How does a binder grip a helical surface on which greasy side chains lie right beside acids and amides? It has to cover the hydrocarbon without leaving the polar groups stranded. That was the problem posed by our target, a VirD4 component of the type IV secretory pathway from Bacillota, and our binder was a nanobody. Every structure and outcome here was computed, and reflects a model's picture of the interface rather than a measurement at the bench.

The target sequence was: MKYNPLAYIRSEKDILKLVNALILNTKGEGEKSSKDFWVKAERLYYCALIGYIWYEAPEEERNFITLLDLINASEAREDDEEYQSPVDILFQQLEEKDPDHFAVKQYRKFKMAAGVICSK

The starting nanobody was: QVQLVESVGGLVQPGDSLRLSCAASGPLLLIQITAWFRQVPGKEREFVSHITRDGITGYADSVEGRFTISRDSAKRTVYLQMNTLAPEDTAAYYCAAKYKPTGSPTDPELYDSWGQGTLVTVSS

Folding the sequences together gives this model.
Amino acid sequence: MKYNPLAYIRSEKDILKLVNALILNTKGEGEKSSKDFWVKAERLYYCALIGYIWYEAPEEERNFITLLDLINASEAREDDEEYQSPVDILFQQLEEKDPDHFAVKQYRKFKMAAGVICSK
Amino acid sequence: QVQLVESVGGLVQPGDSLRLSCAASGPLLLIQITAWFRQVPGKEREFVSHITRDGITGYADSVEGRFTISRDSAKRTVYLQMNTLAPEDTAAYYCAAKYKPTGSPTDPELYDSWGQGTLVTVSS
């Protein structure tokens, strides 16, 4: 039996719970003050990706493997500011269709935070 | 980048059928257009077929009616069913993925990821 935490999502509140659990399991408490800033951006990012998968992915792709693959596909290119990752394109297409979509709102906030904080 | 791996091609007789598959390392929802191209040594890559994320397909005139592109999201795989093969279909076949929905699906320069290629030989 393959474990799929996305199968237990029934609402946007469940997305927030899952993201918080993922971040807590991957982050220590030791550098709390200097990392709160990055943790907030990372939370927005995971909420956007999981929200996209939950609302928009075909059922066979609504799983944690898809999440990991999207994370890997979102890398920026350091020497090309005009480069758009496959994930950037995915969210642009969703925004044109539904600018008020939960995942779009999270991704927009993430991009604003990431553009100010870390573009590398 | 999504990695693409084509199935093993083959040596077949004229009139035979062969199905190629292209397995992706990531979800197909990321790929706006998947296409098959083919190349004979010494010539430029030739567009064969494409399928969009929404399932809209297109074919080169030389293969329309004989080849069918399809996909299976559960297996993260795109297929090219090649029927009524002729010696003119002998080539290295490549699958390719395009992350942008804009631009011509027939232009190989617009594709972001490519498979390694697989040889299909139709003997006479």

Numbering runs sequentially along each chain, not by an antibody scheme. At the outset, the nanobody's CDR1 lay against target residues including Glu61, Leu70 and Leu90, while CDR3 met Pro86, Ile89 and Gln93. Each mutant was built on the current lead and compared with it.

We began with p.Leu29Ser in CDR1 and p.Tyr99His in CDR3. Leu29 had rested against the target's Ala57, Glu61 and Leu90, and Tyr99 against its Pro86. Once both were introduced, the predicted interaction weakened. No reliable pose emerged; lost hydrophobic surface was a plausible cause, but neither replacement could be singled out.

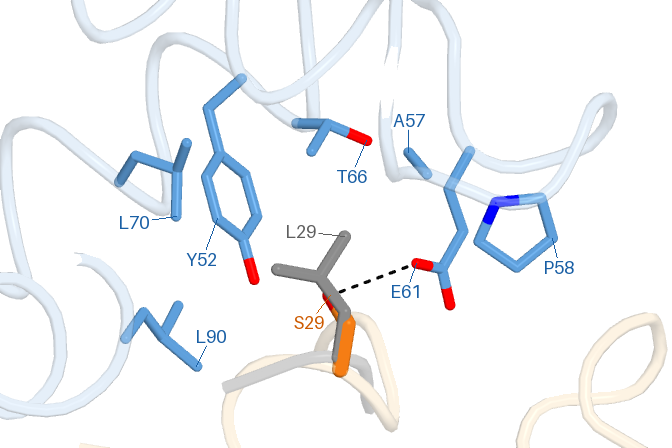
The p.Leu29Ser site near Ala57, Glu61 and Leu90, with the old side chain gray, the new one orange and target residues blue. Here and below, any dashes link polar atoms that lie close in one sampled model; some don't hold up in repeat predictions, and the text doesn't count them.

Next came p.Gln32Tyr, at a CDR1 glutamine that only grazed the target's Leu90 and Gln93. Predicted affinity was lower than the current lead's. The model could not place this mutant with confidence, and such faint original contacts offered little explanation.

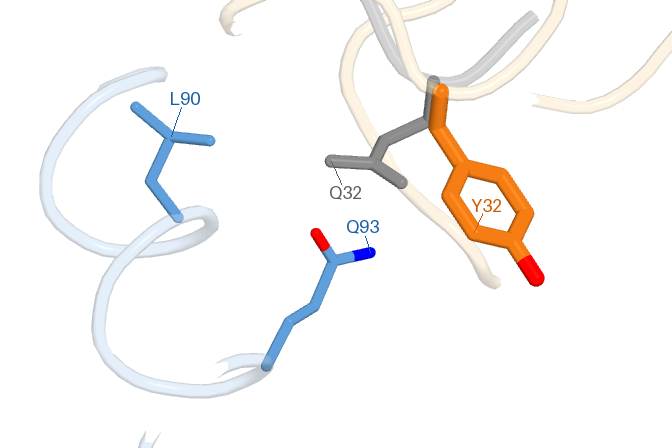
The p.Gln32Tyr site with target Leu90 and Gln93.

In CDR3, p.Pro101Tyr replaced a proline that leaned on the target's Gln93. The result was a tighter predicted binder, and it became the current lead. Tyr101 kept that packing and added a backbone hydrogen bond to Gln93; the binder's Tyr99 gained one too, and reached target Ile89. Removing proline frees a backbone amide and relaxes a loop, which may have let CDR3 settle closer.

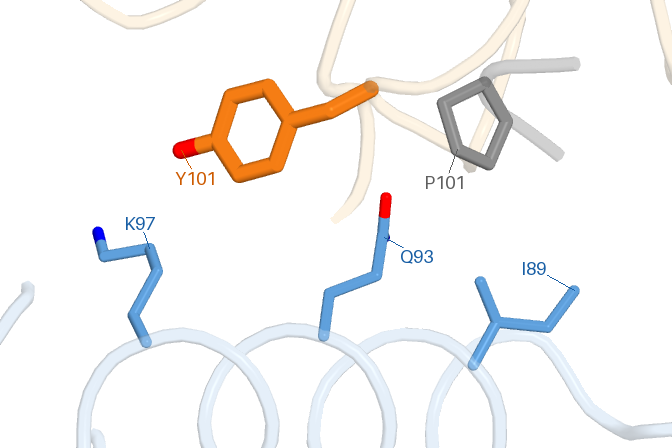
The p.Pro101Tyr site with target Ile89, Gln93 and Lys97.

In that lead, Leu29 touched the target's Tyr52 and Ala57 and made a backbone hydrogen bond to Glu61. Following p.Leu29Ile, the modelled complex showed impaired binding. Isoleucine touched target Tyr52, Ile53, Ala57, Thr66 and Leu70, yet the backbone bonds from binder residues 28 and 29 to Glu61 vanished, as did the bond from the binder's Arg53 to Tyr52. Branching next to the backbone probably shifted the loop.

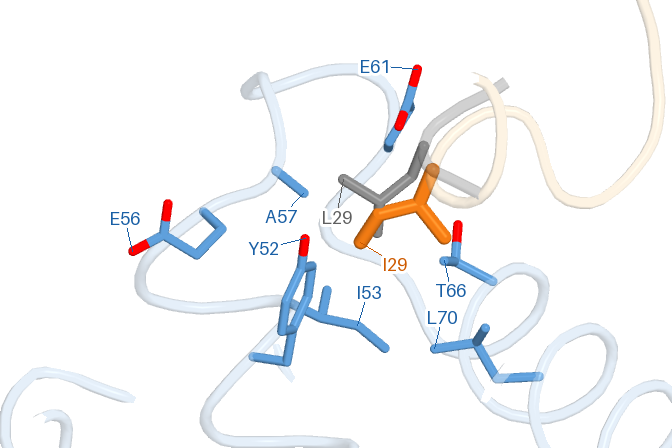
The p.Leu29Ile site with target Tyr52, Ile53, Ala57, Glu61, Thr66 and Leu70.

The pair p.Leu29Thr and p.Leu30Phe changed that same leucine and its CDR1 neighbor, which sat on the target's Leu70 and Pro86. With both in place, the predicted interaction weakened sharply. There was no dependable pose, and either threonine's polarity or phenylalanine's bulk could have been responsible.

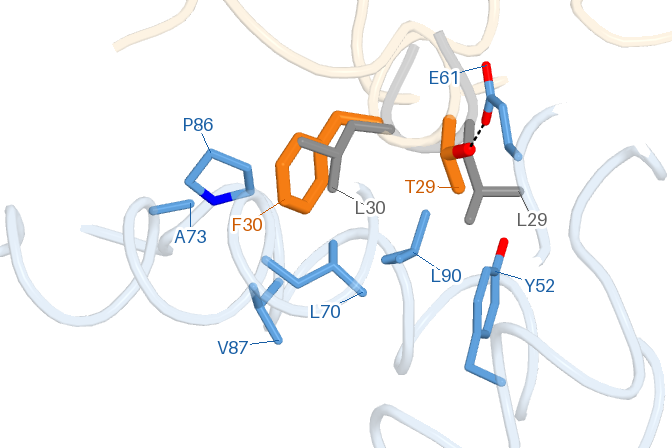
The p.Leu29Thr and p.Leu30Phe sites with target Tyr52, Glu61, Leu70 and Pro86.

Back in CDR3, p.Lys100Tyr replaced a lysine lying along the target's Ile89. Predicted affinity fell far below the current lead's. The complex could not be modelled confidently; perhaps a rigid, neutral ring was a poor stand-in for a flexible chain with a charged tip.

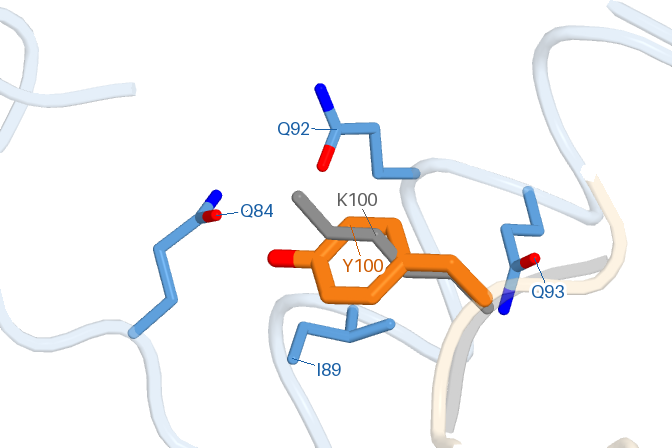
The p.Lys100Tyr variant laid onto the earlier design's pose, with target Gln84, Ile89, Gln92 and Gln93.

Then p.Leu29Asp put an acid where leucine had met the target's Tyr52, Ala57 and Glu61. This made a much looser predicted binder, with no trustworthy pose. Burying a carboxylate is costly, and doing so beside Glu61 would likely add repulsion.

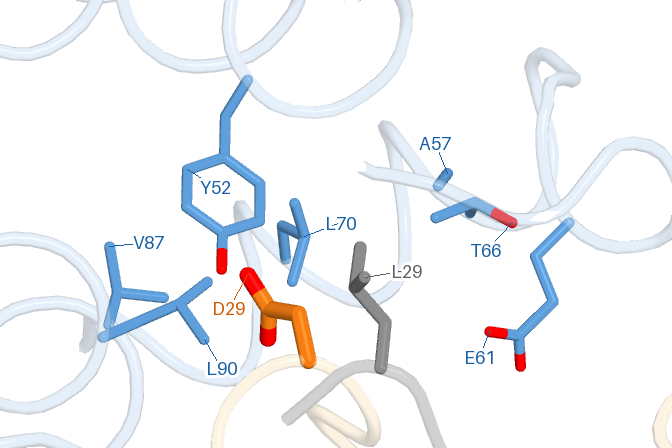
The p.Leu29Asp variant laid onto the earlier design's pose, with target Tyr52, Ala57, Glu61 and Leu70.

With p.Leu30Trp, we enlarged the side chain resting on the target's Leu70 and Pro86. The complex showed severely impaired binding in the prediction. Its arrangement was uncertain, but an indole may simply have been too big for that space.

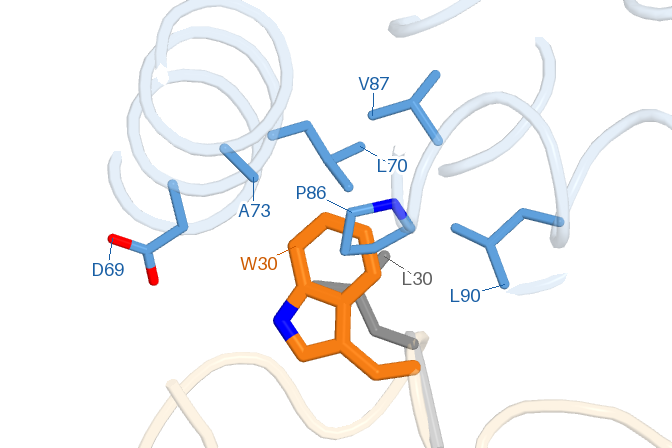
The p.Leu30Trp site with target Leu70, Ala73, Pro86, Val87 and Leu90.

The replacement p.Leu30Val shortened that same contact with Leu70 and Pro86. Once it was introduced, the predicted interaction stayed about the same, and we kept leucine. Valine reached only Pro86, and CDR1 lost its backbone bonds to Glu61. However, the binder's Leu29 picked up target Thr66 and Leu70, and its Pro27 moved from Thr66 to Ala73, so repacking may have compensated.

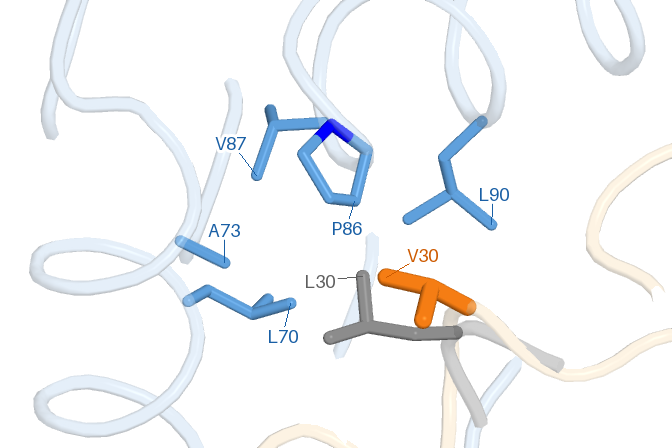
The p.Leu30Val site with target Leu70, Ala73, Pro86, Val87 and Leu90.

For p.Lys100Arg, we returned to the lysine on the target's Ile89. Predicted affinity was higher, and this mutant became the current lead. Arginine preserved the packing and added a hydrogen bond to target Gln84. It apparently suited both halves of the site, offering hydrocarbon to the isoleucine and a guanidinium to the amide.

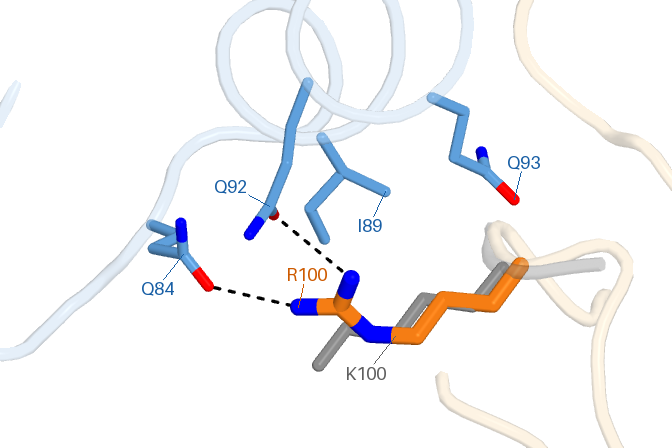
The p.Lys100Arg site with target Gln84, Ile89, Gln92 and Gln93.

That arginine, with its links to Gln84 and Ile89, was then exchanged in p.Arg100Leu. The outcome was a far looser predicted binder that could not be reliably positioned. Taken with the tyrosine result, this suggested that the position needed length and a positive tip, beyond mere hydrophobicity.

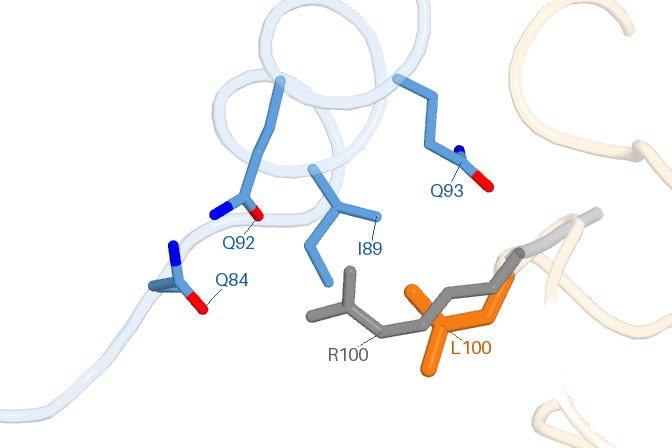
The p.Arg100Leu site with target Gln84, Ile89, Gln92 and Gln93.

Leu29 now nestled among the target's Tyr52, Ala57, Glu61 and Leu90. Following p.Leu29Tyr, modelled binding was greatly impaired. No convincing pose appeared. Since an isomer, an acid and now a ring had each fared worse alone, the pocket seemed to select for leucine's shape as well as its greasiness.

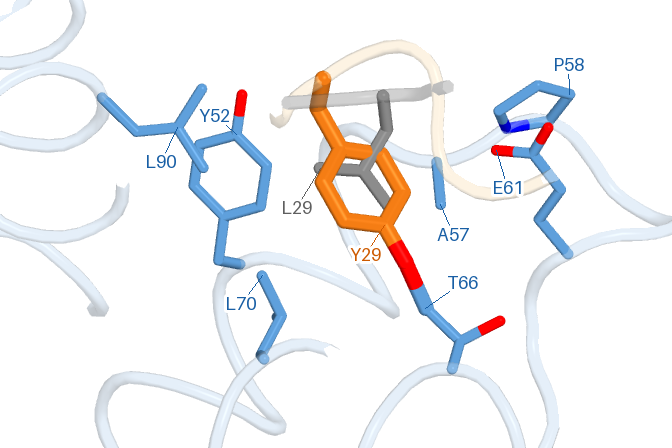
The p.Leu29Tyr site with target Tyr52, Ala57, Glu61, Leu70 and Leu90.

We next combined p.Arg53Leu in CDR2 with p.Tyr99Met. Arg53 had hydrogen-bonded to the target's Tyr52, while Tyr99 touched Pro86 and Ile89 and made a backbone bond to Gln93. Once these were introduced, the predicted interaction weakened. Methionine retained the tyrosine's contacts, and the binder's Leu30 gained target Leu90, but Leu53 merely brushed target Pro58. The missing bond to Tyr52 was a natural suspect, though it was never tested alone.

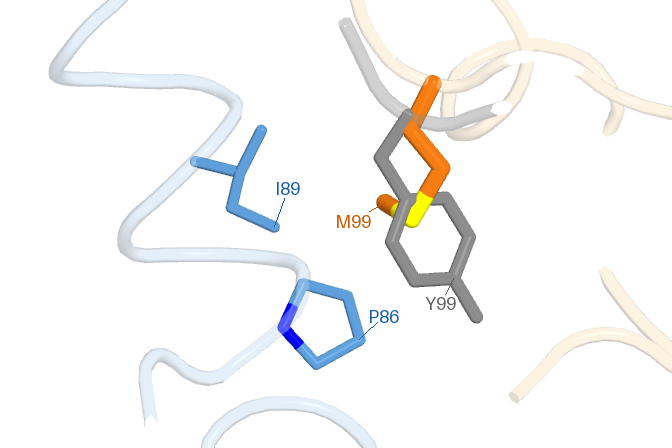
The p.Tyr99Met site with target Pro86 and Ile89.

Another mutant carried p.Gly26Tyr and p.Leu28Ser, both in CDR1. Gly26 had no lasting contact, and Leu28 held the target's Glu61 through a backbone bond. Predicted affinity was higher, so both passed into the current lead. Tyr26 covered target Ala73 and Pro86, while Ser28 kept the backbone bond and added a side-chain bond to Glu61. The binder's Leu29 also gained target Leu70, and Leu30 gained Leu90. A ring on hydrocarbon and a hydroxyl beside an acid both made chemical sense, so the credit could not be divided.

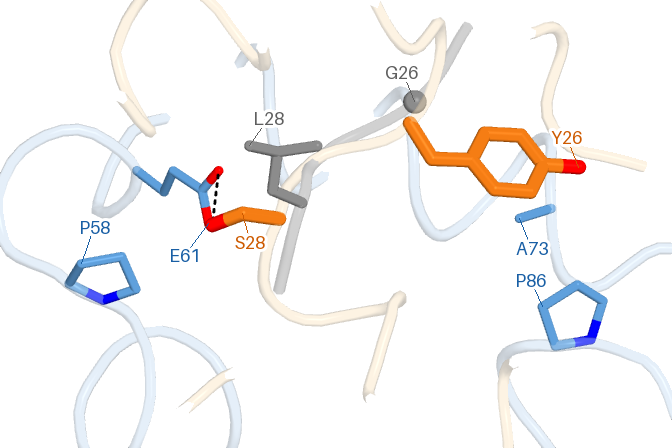
The p.Gly26Tyr and p.Leu28Ser sites with target Pro58, Glu61, Ala73 and Pro86.

Then came p.Tyr26Val with p.Leu29Asn, replacing the ring on Ala73 and Pro86 and the leucine among the target's Tyr52, Ala57, Leu70 and Leu90. This was a much looser predicted binder. Val26 made no stable contact, and Asn29 retained only Tyr52, now with a hydrogen bond. The binder's Arg53 lost Tyr52, and framework Ser73 and Ala74 left target Glu60. A new salt bridge from framework Arg76 to Glu61 apparently could not repay so much lost packing.

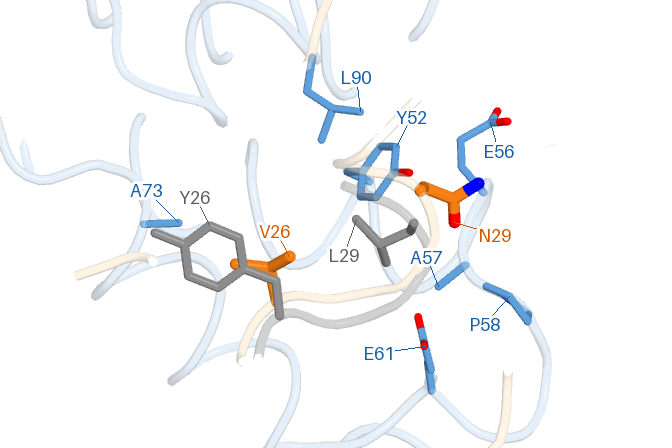
The p.Tyr26Val and p.Leu29Asn sites with target Tyr52, Ala57, Glu61, Ala73 and Leu90.

Leu30 by now spanned the target's Leu70, Pro86, Val87 and Leu90, and Tyr101 engaged Gln93 and hydrogen-bonded to Glu96. Following p.Leu30Ile and p.Tyr101Asn, predicted binding was badly impaired. Ile30 kept only Pro86, while Asn101 held Gln93 but missed Glu96. Either loss might have mattered, although valine's earlier tolerance at position 30 cautioned against blaming isoleucine alone.

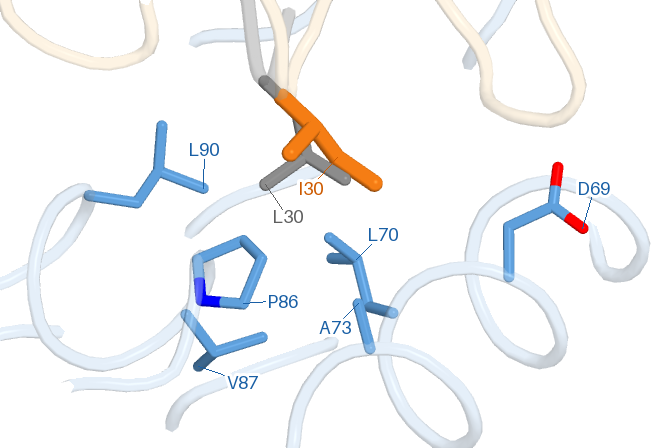
The p.Leu30Ile site with target Leu70, Ala73, Pro86, Val87 and Leu90.

We also paired p.Tyr99Glu with p.Tyr101Asn, removing the CDR3 tyrosines that together engaged the target's Pro86, Ile89, Gln93 and Glu96. With these introduced, the predicted interaction weakened greatly. Glu99 kept only Pro86, Asn101 again missed Glu96, and the binder's Leu30 lost target Val87. A charge against hydrocarbon and a shortened reach could both have contributed.

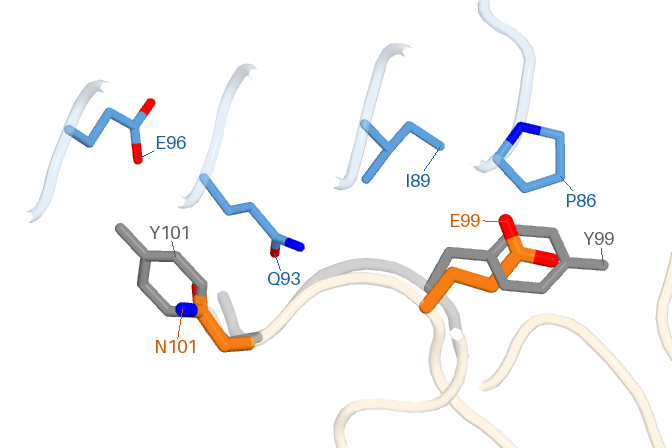
The p.Tyr99Glu and p.Tyr101Asn sites with target Pro86, Ile89, Gln93 and Glu96.

With p.Thr102Tyr, we changed a CDR3 threonine that had no persistent target contact. Predicted affinity was similar to the current lead's, and threonine stayed. Tyrosine found no steady partner either, presumably because the position lay outside the interface.

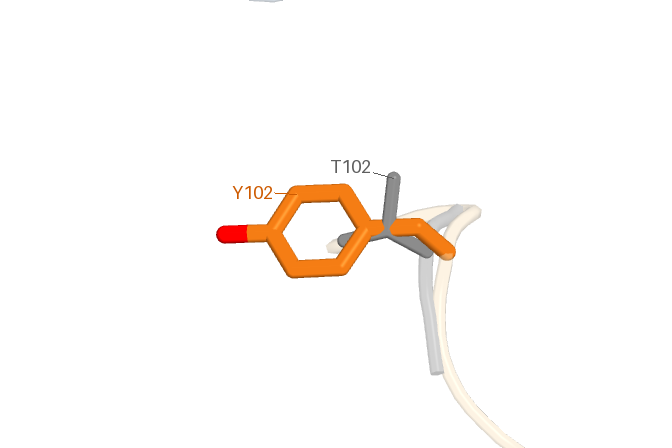
The p.Thr102Tyr site, with no target residue close enough to be drawn.

The best design therefore carried p.Gly26Tyr, p.Leu28Ser, p.Lys100Arg and p.Pro101Tyr. Its predicted binding was far better than the starting nanobody's, although confidence in the modelled interface was only moderate.

Its sequence was: QVQLVESVGGLVQPGDSLRLSCAASYPSLLIQITAWFRQVPGKEREFVSHITRDGITGYADSVEGRFTISRDSAKRTVYLQMNTLAPEDTAAYYCAAKYRYTGSPTDPELYDSWGQGTLVTVSS

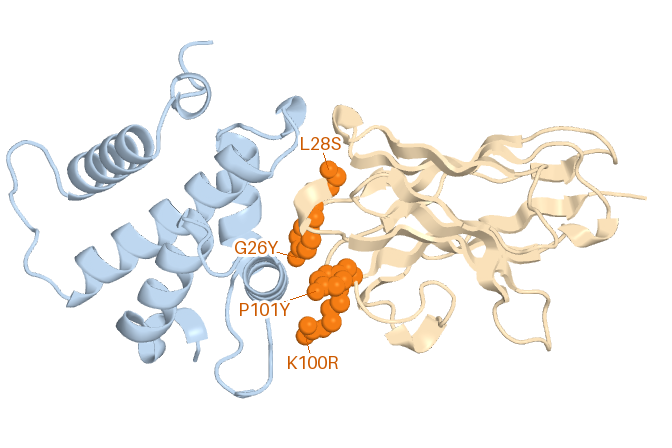
The whole final complex, with the target pale blue, the binder pale orange and side chains that differ from the start as orange spheres.

So what did this target want? The predictions favored a hydrophobic center, with leucine at binder position 29 and a modest aliphatic side chain at 30, covering the target's Tyr52, Ala57, Leu70, Pro86 and Leu90. Beside them, they favored Tyr26 over Ala73 and Pro86 together with Ser28 bonding to Glu61. In CDR3, they favored an uncharged packing residue such as Tyr99, a long cation at 100 running past Ile89 to Gln84, and Tyr101 reaching Gln93 and Glu96. The binder's Arg53 and Arg76 supplied further polar links, to target Tyr52 and Asp69. The predictions argued against charge, rings or branching near the backbone at 29, large aromatics at 30, tyrosine at 32 and neutral substitutes at 100, and they gave no reward for extra bulk at 102.